# Mutations in a minibinder against a reactive intermediate/imine deaminase

The target was a reactive intermediate/imine deaminase from Actinomycetota.

Target sequence: MAEFITEGPGVPPAAGPYSAGVVSGDLCFLSGQIALDPDGAGLVGATTAEQIRQALRNLFAVAAAGGFAANEVVLINVLLTDVGDFPVVNDAYAAELPDGHRPARMTFQAAALPLGAKVEVQGFARHA

Starting binder sequence: SSKEELDEEFEKKIRELRRQAADAVYELRYAEEEEKEGIREEVEELIEEMRKAVKDRNENGGNYELKITWNGEKAVLTIRFRKLN

Co-folded model of the target and the binder:
């Protein structure tokens, strides 16, 4: 039976007809996250580096609400509106990962992201 | 059967404890330094509660495996349980 994650500590409200995450057995499918403020309105951060840190925190909060620790997130897709931000994104991204944890990753440039966000992250978790 | 009901009730309890542990580990990663030891202790208490619950279920007709990796200093946690029937 699937469990739909729509709320939890650090989880921003959904902006449409989807769950923040879906748990099916030992797997968790994590919807894309932009740098939404989980306690307020709008985006957190003026730069892509600031935004990816908040977006990752939102992603990990959804994982935790589903019973998955950050080190159980094994795939993270990164969408940028400007691929020229790649170097600053990598530093901020690495700072938010658990020590020694390196998920599979895809990074590409999108034409636009919701609310004019500079970055969006999407992920997948599994229990060992 | 009553065995199936006990398994179902036990599994709900373990999944809830696992959710609480994952939430605490998320909090640990972003907590102020002076709060971290208390949160680590909370995680350890949840892990012990899970271990006790699995042991009690197995002693009463259950057949479960529980695997836990916990490194409190790095906020690294995995918790997997599985019915062995």
């Amino acid at each position: 039976m699937a469990e739909f994650i729509t709320e939890g500590p650090g989880v921003p409200p959904a902006a449409g007809p989807y769950s923040a995450g879906v748990v099916s057995g030992d797997l968790c499918f994590l919807s894309g996250q932009i740098a939404l403020d989980p306690d307020g309105a709008g985006l957190v951060g003026a730069t892509t580096a600031e935004q990816i840190r908040q977006a990752l925190r939102n992603l990990f909060a959804v994982a935790a609400a589903g019973g998955f620790a950050a080190n159980e997130v094994v795939l993270i897709n990164v969408l940028l509106t400007d691929v020229g931000d790649f170097p600053v994104v990598n530093d901020a991204y690495a700072a938010e990962l658990p020590d020694g944890h390196r998920p599979a990753r895809m990074t590409f440039q999108a034409a636009a992201l919701p609310l004019g966000a500079k970055v969006e992250v999407q992920g997948f978790a599994r229990h060992a | 059967s009553s065995k199936e009901e006990l398994d179902e009730e036990f599994e709900k309890k373990i999944r809830e404890l696992r959710r609480q542990a994952a939430d605490a580990v998320y909090e640990l990663r972003y907590a102020e330094e002076e709060e971290k030891e208390g949160i680590r202790e909370e995680v350890e208490e949840l892990i012990e509660e899970m271990r006790k619950a699995v042991k009690d279920r197995n002693e009463n007709g259950g057949n479960y495996e529980l695997k836990i990796t916990w490194n409190g200093e790095k906020a690294v946690l995995t918790i997997r349980f599985r019915k062995l029937n």

All structures and outcomes described here were computed from predictions of the binding interface, and none was measured.

1. The first design carried R18K, in the binder's first helix, where the arginine lay against target H127 and formed a hydrogen bond with it. The mutation was predicted to destabilize the complex greatly, and the starting sequence remained the working design. The mutant could not be placed reliably on the target. Since lysine keeps the positive charge, the site probably depended on the reach or flat shape of arginine's guanidinium group.

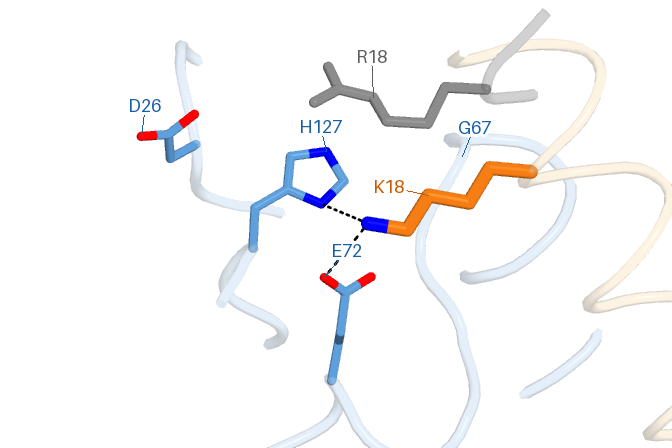
R18K near target D26, G67, E72 and H127, with the old side chain in gray, the new one in orange and target residues in blue. In every panel, a dashed line is a polar contact in that particular model; the description keeps to bonds found in a majority of the models.

2. D23I, R29M and E34G were introduced together. In the first helix, D23 grazed target A64 and A65, and R29 hydrogen-bonded to the backbone of target E96 and L97; E34, in the second helix, had no lasting contact. The mutant was expected to bind far more avidly and became the working design. I23 nestled against target P9, A64 and A65, M29 met target F60 and A70, and G34 stayed uninvolved. Binder R18 gained a salt bridge to target E72, and binder A22 and K74 reached target F68 and D99, respectively, while binder T78 left target E72. Covering nonpolar surface with nonpolar side chains plausibly helped, although no mutation could be credited alone.

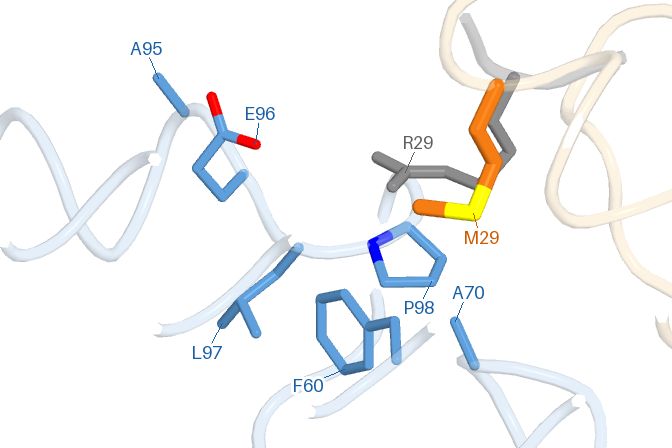
R29M with target F60, A70, E96 and L97.

3. The next design combined Y30E, K74Y and V76F. Binder Y30 had leaned on target R57 and hydrogen-bonded to target E96, the loop residue K74 had formed a salt bridge with target D99, and V76, in the second strand, had touched target N71. Under these mutations, predicted binding was far worse, and they were dropped. E30 formed a salt bridge with target R57 and F76 touched target N71 and P98, but Y74 found no steady partner. The new contacts may not have made up for the lost links to target E96 and D99.

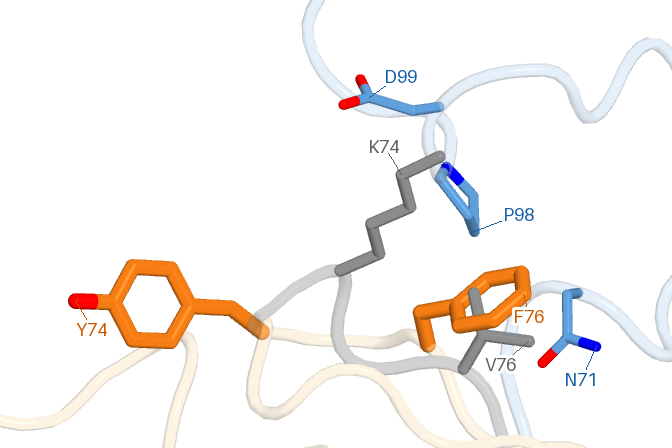
V76F and K74Y with target N71, P98 and D99.

4. R18L replaced the arginine that now engaged both E72 and H127 of the target. The variant was predicted to associate far less readily than the working design and was set aside. L18 only brushed target G67, although binder I79 gained a backbone hydrogen bond to target E72. A leucine side chain can form neither a salt bridge nor a hydrogen bond, which probably made it a poor match for this polar site.

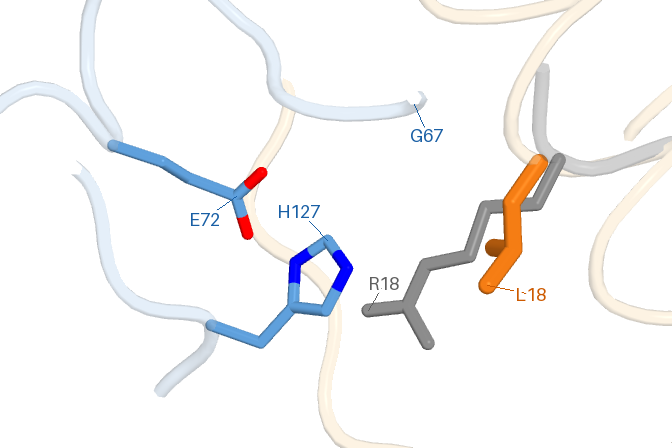
R18L with target G67, E72 and H127.

5. R18D reversed the charge of the same partner of target E72 and H127. It lowered predicted affinity sharply and was not kept. D18 made only glancing contact with target G67 and H127. Repulsion from target E72 may have contributed, but the losses with positive, neutral and negative replacements alike suggested a need for arginine's particular length and hydrogen-bonding geometry.

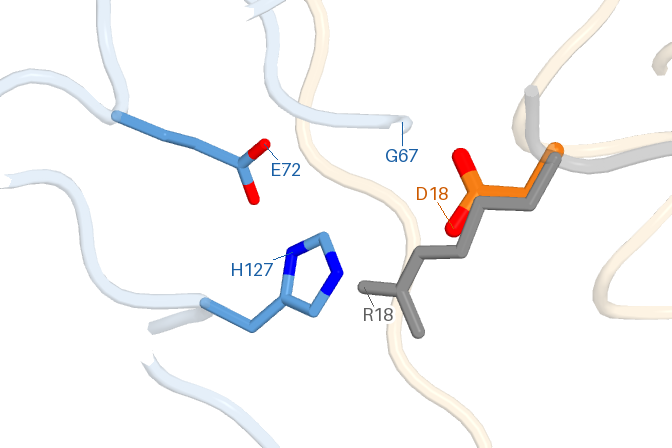
R18D with target G67, E72 and H127.

6. This design carried R19T, Y30S and L77S. Binder R19 had formed a salt bridge with target E3, hydrogen-bonded to the backbone of target A65 and touched target G67. Y30 had engaged target R57 and E96, and L77, in the second strand, had made a backbone hydrogen bond to target N71. In the modelled complex, the variant bound far less favorably than the working design, which was retained. S77 kept the backbone bond, but T19 touched only target A65, S30 had no steady contact, and binder R18 lost its salt bridge. The shorter helix side chains probably could not reach their former partners.

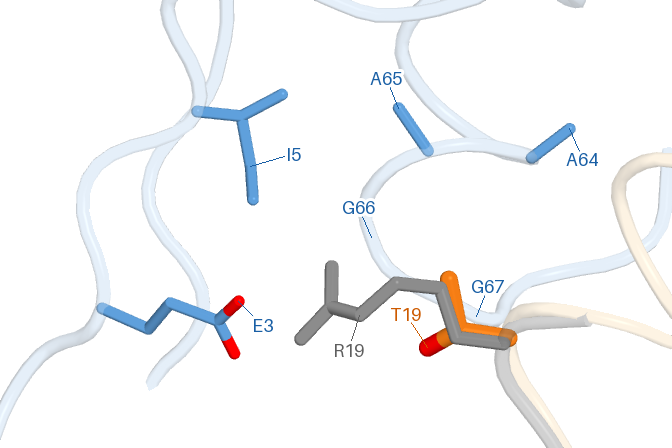
R19T with target E3, A65 and G67.

7. L77N alone altered the strand residue whose backbone bonded to target N71. It was predicted to destabilize the complex, so leucine stayed. The backbone bond survived, and binder A75 and R80 gained contacts with target P98 and A128, respectively, but the salt bridge from binder R18 to target E72 disappeared. Contacts at position 77 did not explain the decline; leucine may have helped to position the strand.

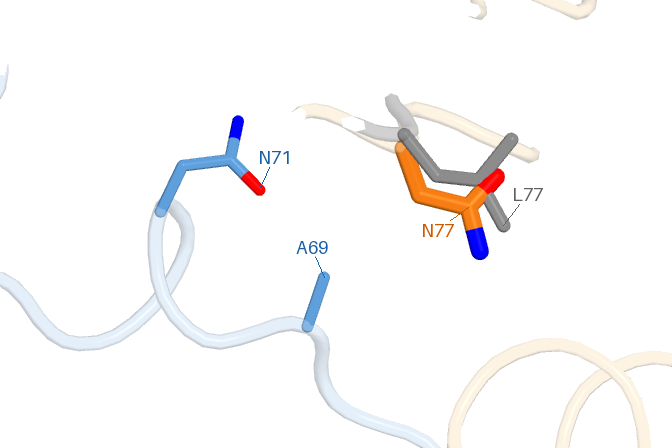
L77N with target A69 and N71.

8. I23L moved the branch point of the side chain that rested on target P9, A64 and A65. The mutant was expected to bind about as avidly as the working design and was not adopted. L23 retained target P9 and A64 but lost A65, suggesting that this nonpolar patch did not demand an exact shape.

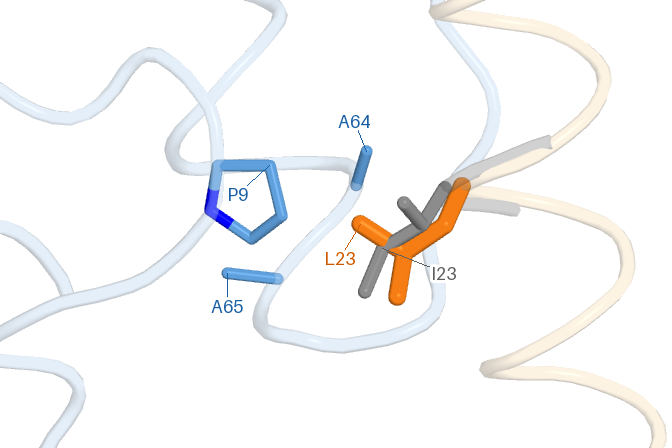
I23L with target P9, A64 and A65.

9. I23V shortened the same side chain over target P9, A64 and A65. Under this mutation, predicted binding was essentially unaffected, and isoleucine remained. Like leucine, V23 touched target P9 and A64. An aliphatic group covering those residues appeared to be sufficient.

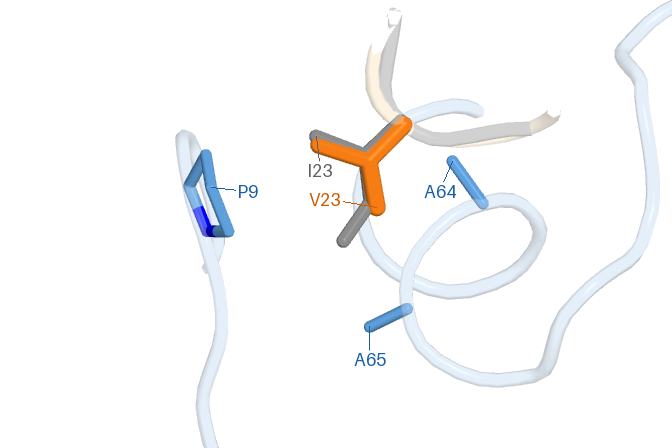
I23V with target P9, A64 and A65.

10. I23L was next combined with Y30M and A75L. Binder I23 had covered target P9, A64 and A65, Y30 had engaged target R57 and E96, and A75, in the second strand, had no persistent partner. The variant was predicted to associate far less readily than the working design and was discarded. No dependable bound arrangement emerged. Because I23L had been tolerated alone, the likelier causes were loss of the tyrosine, added bulk at position 75, or the combination.

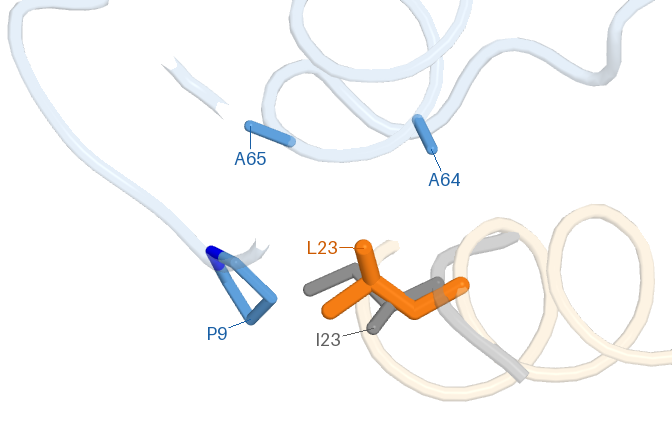
I23L, one of this design's mutations, with target P9, A64 and A65.

11. Y26I, L77Q and R80V came together. In the first helix, Y26 had spanned target R57, F60, A61 and A64 and hydrogen-bonded to the R57 backbone. On the strand, L77 had bonded to target N71 and R80 had skimmed target A128. The mutations lowered predicted affinity greatly, and none was kept. I26 reached only target F60 and A64, Q77 lost the backbone bond, and V80 settled against target A128. Reduced coverage of the target helix and a loosened strand were both plausible causes.

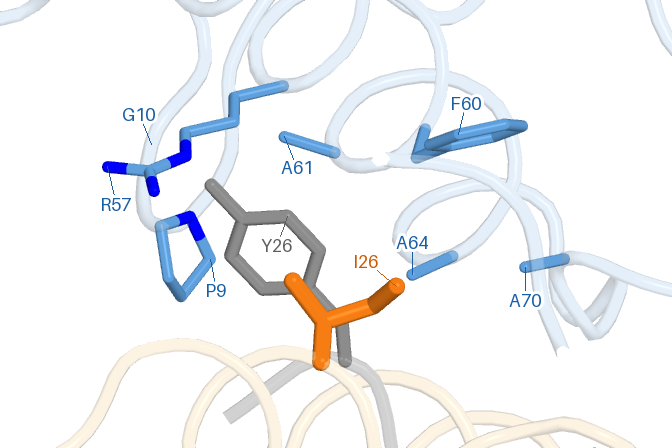
Y26I with target R57, F60, A61 and A64.

12. R19Y, A22W and Y30Q all fell in the first helix. Binder R19 had contacted target E3, A65 and G67, A22 had sat against target A64, G67 and F68, and Y30 had engaged target R57 and E96. The variant was computed to bind far less favorably than the working design, which stood. Its position on the target was too uncertain to assign contacts. Tryptophan may have been too large for the space alanine occupied, though its effect was not isolated.

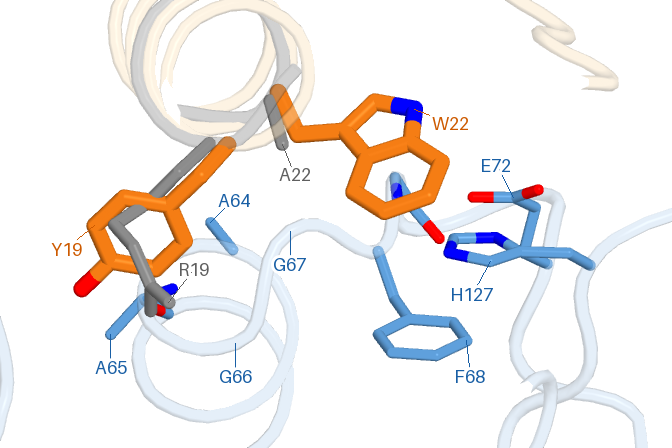
A22W and R19Y, overlaid on the working design's pose, with target A64, A65, G67 and F68.

13. This design combined E27T, Y30Q and L77F. Binder E27, in the first helix, had lightly touched target P9, Y30 had engaged target R57 and E96, and L77 had bonded to target N71. The set was predicted to destabilize the complex and was dropped. T27 had no steady contact, Q30 kept target R57 but lost E96, and F77 preserved the backbone bond while adding target A69. The missing bond to target E96 may have mattered, as may the accompanying loss of binder R18's salt bridge.

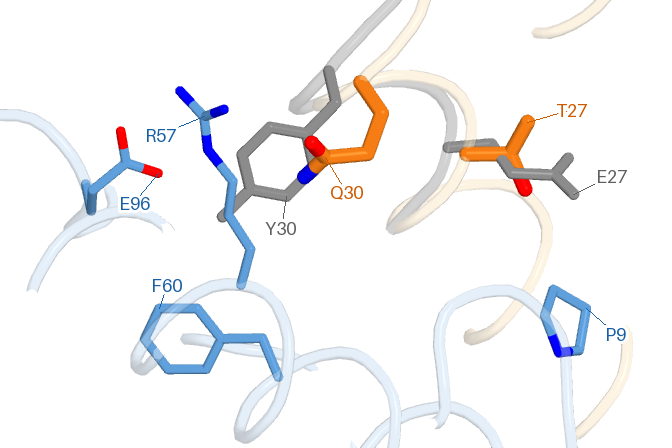
Y30Q and E27T with target P9, R57, F60 and E96.

14. Y26F removed the hydroxyl from the ring that lay across target R57, F60, A61 and A64 and bonded to the R57 backbone. The mutant was expected to bind more avidly and became the working design. F26 gave up the hydrogen bond, kept the other contacts and also touched target G10. The ring apparently supplied the useful interaction, and the hydroxyl's bond may not have repaid the cost of shedding water on a largely nonpolar surface.

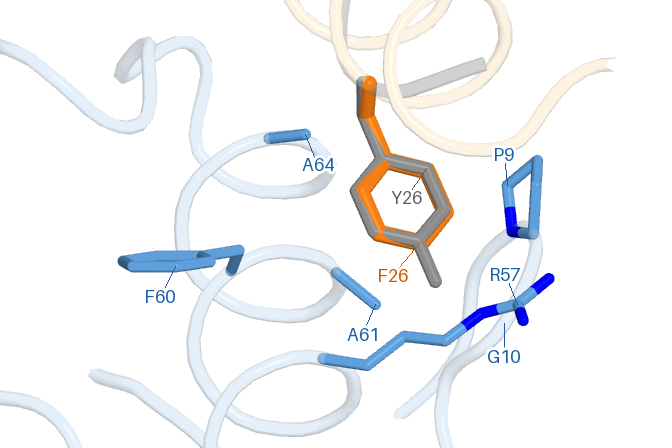
Y26F with target G10, R57, F60, A61 and A64.

15. M29R restored the original arginine where methionine touched target F60 and A70. Under this mutation, predicted binding was about the same, and methionine was retained. R29 lay against target A70 and P98 and hydrogen-bonded to the backbone of target E96. Either long side chain seemed to serve, hinting that the gain in design 2 owed more to its other mutations, most plausibly D23I at the interface.

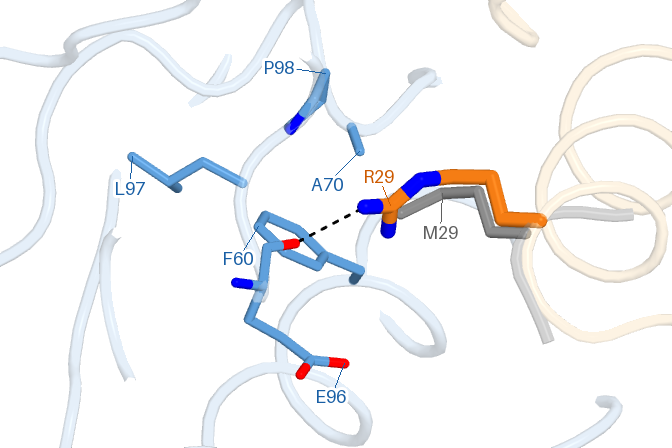
M29R with target F60, A70, E96 and P98.

16. E42K, V76T and I79V were made together. Binder E42, in the second helix, had no lasting contact; on the strand, V76 grazed target N71 and P98, and I79 grazed target A128. The variant was predicted to associate more readily and became the working design. T76 rested against target N71, V79 brushed target E72 and H127, and K42 remained without a partner. Threonine, similar in size to valine but polar, may have suited the asparagine, but these small contact changes did not establish which mutation helped.

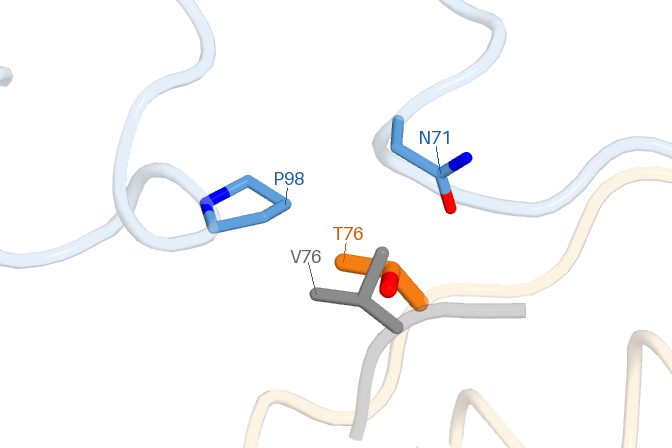
V76T with target N71 and P98.

17. F26I replaced the ring covering target R57, F60, A61 and A64 with a branched aliphatic group. It lowered predicted affinity, and phenylalanine was kept. I26 held only target F60, and nearby binder I23 lost target A65. In line with design 11, hydrophobicity alone seemed insufficient without a broad ring to span the target helix.

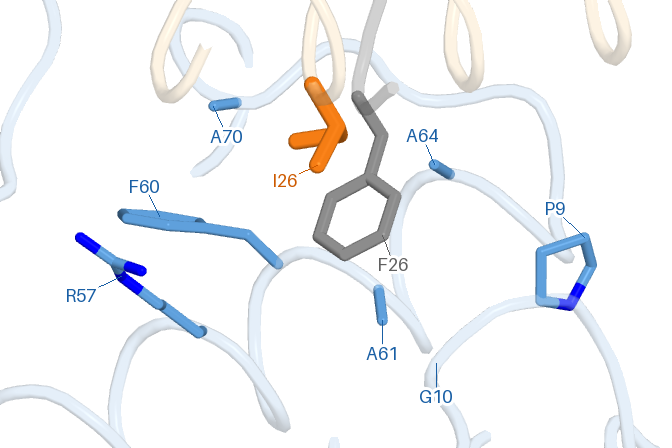
F26I with target R57, F60, A61 and A64.

The best design overall was design 16, which carried D23I, Y26F, R29M, E34G, E42K, V76T and I79V. Its interface was modelled with confidence, and its predicted binding was far better than that of the starting design.

Final binder sequence: SSKEELDEEFEKKIRELRRQAAIAVFELMYAEEGEKEGIREKVEELIEEMRKAVKDRNENGGNYELKITWNGEKATLTVRFRKLN

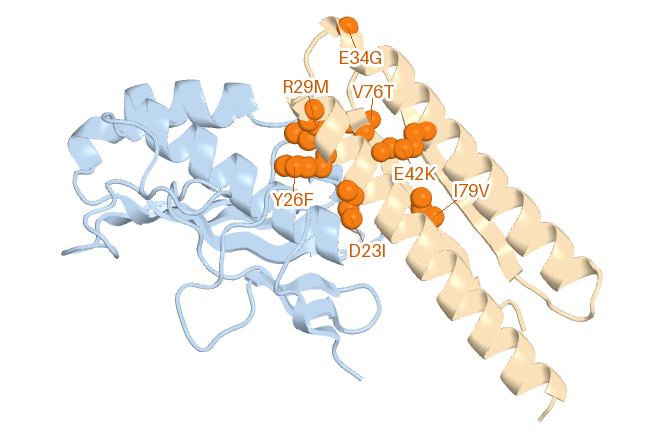
The whole final complex, with the target in pale blue, the binder in pale orange and side chains that differ from the start as orange spheres.

Taken together, the predictions favored a binder helix presenting a nonpolar face to target P9 and the stretch from F60 to F68. Binder position 26 did best with phenylalanine, ahead of both tyrosine and isoleucine. Position 23 accepted isoleucine, leucine or valine, position 29 accepted methionine or arginine, and position 22 probably needed to stay small.

Polar contacts flanked this face. The predictions strongly favored arginine at binder position 18, beside target H127, although its salt bridge to target E72 was not a constant feature. Tyrosine at binder position 30, against target R57 and E96, also appeared worth keeping: every design that replaced it fared worse, though all carried other mutations. Around the second strand, the favored arrangement placed binder T76 and the backbone of L77 against target N71, with binder K74 beside target D99. The predictions argued against replacing binder R18, removing the ring at position 26 or putting asparagine at position 77 and, more tentatively, against enlarging binder A22 or giving up R19 or Y30.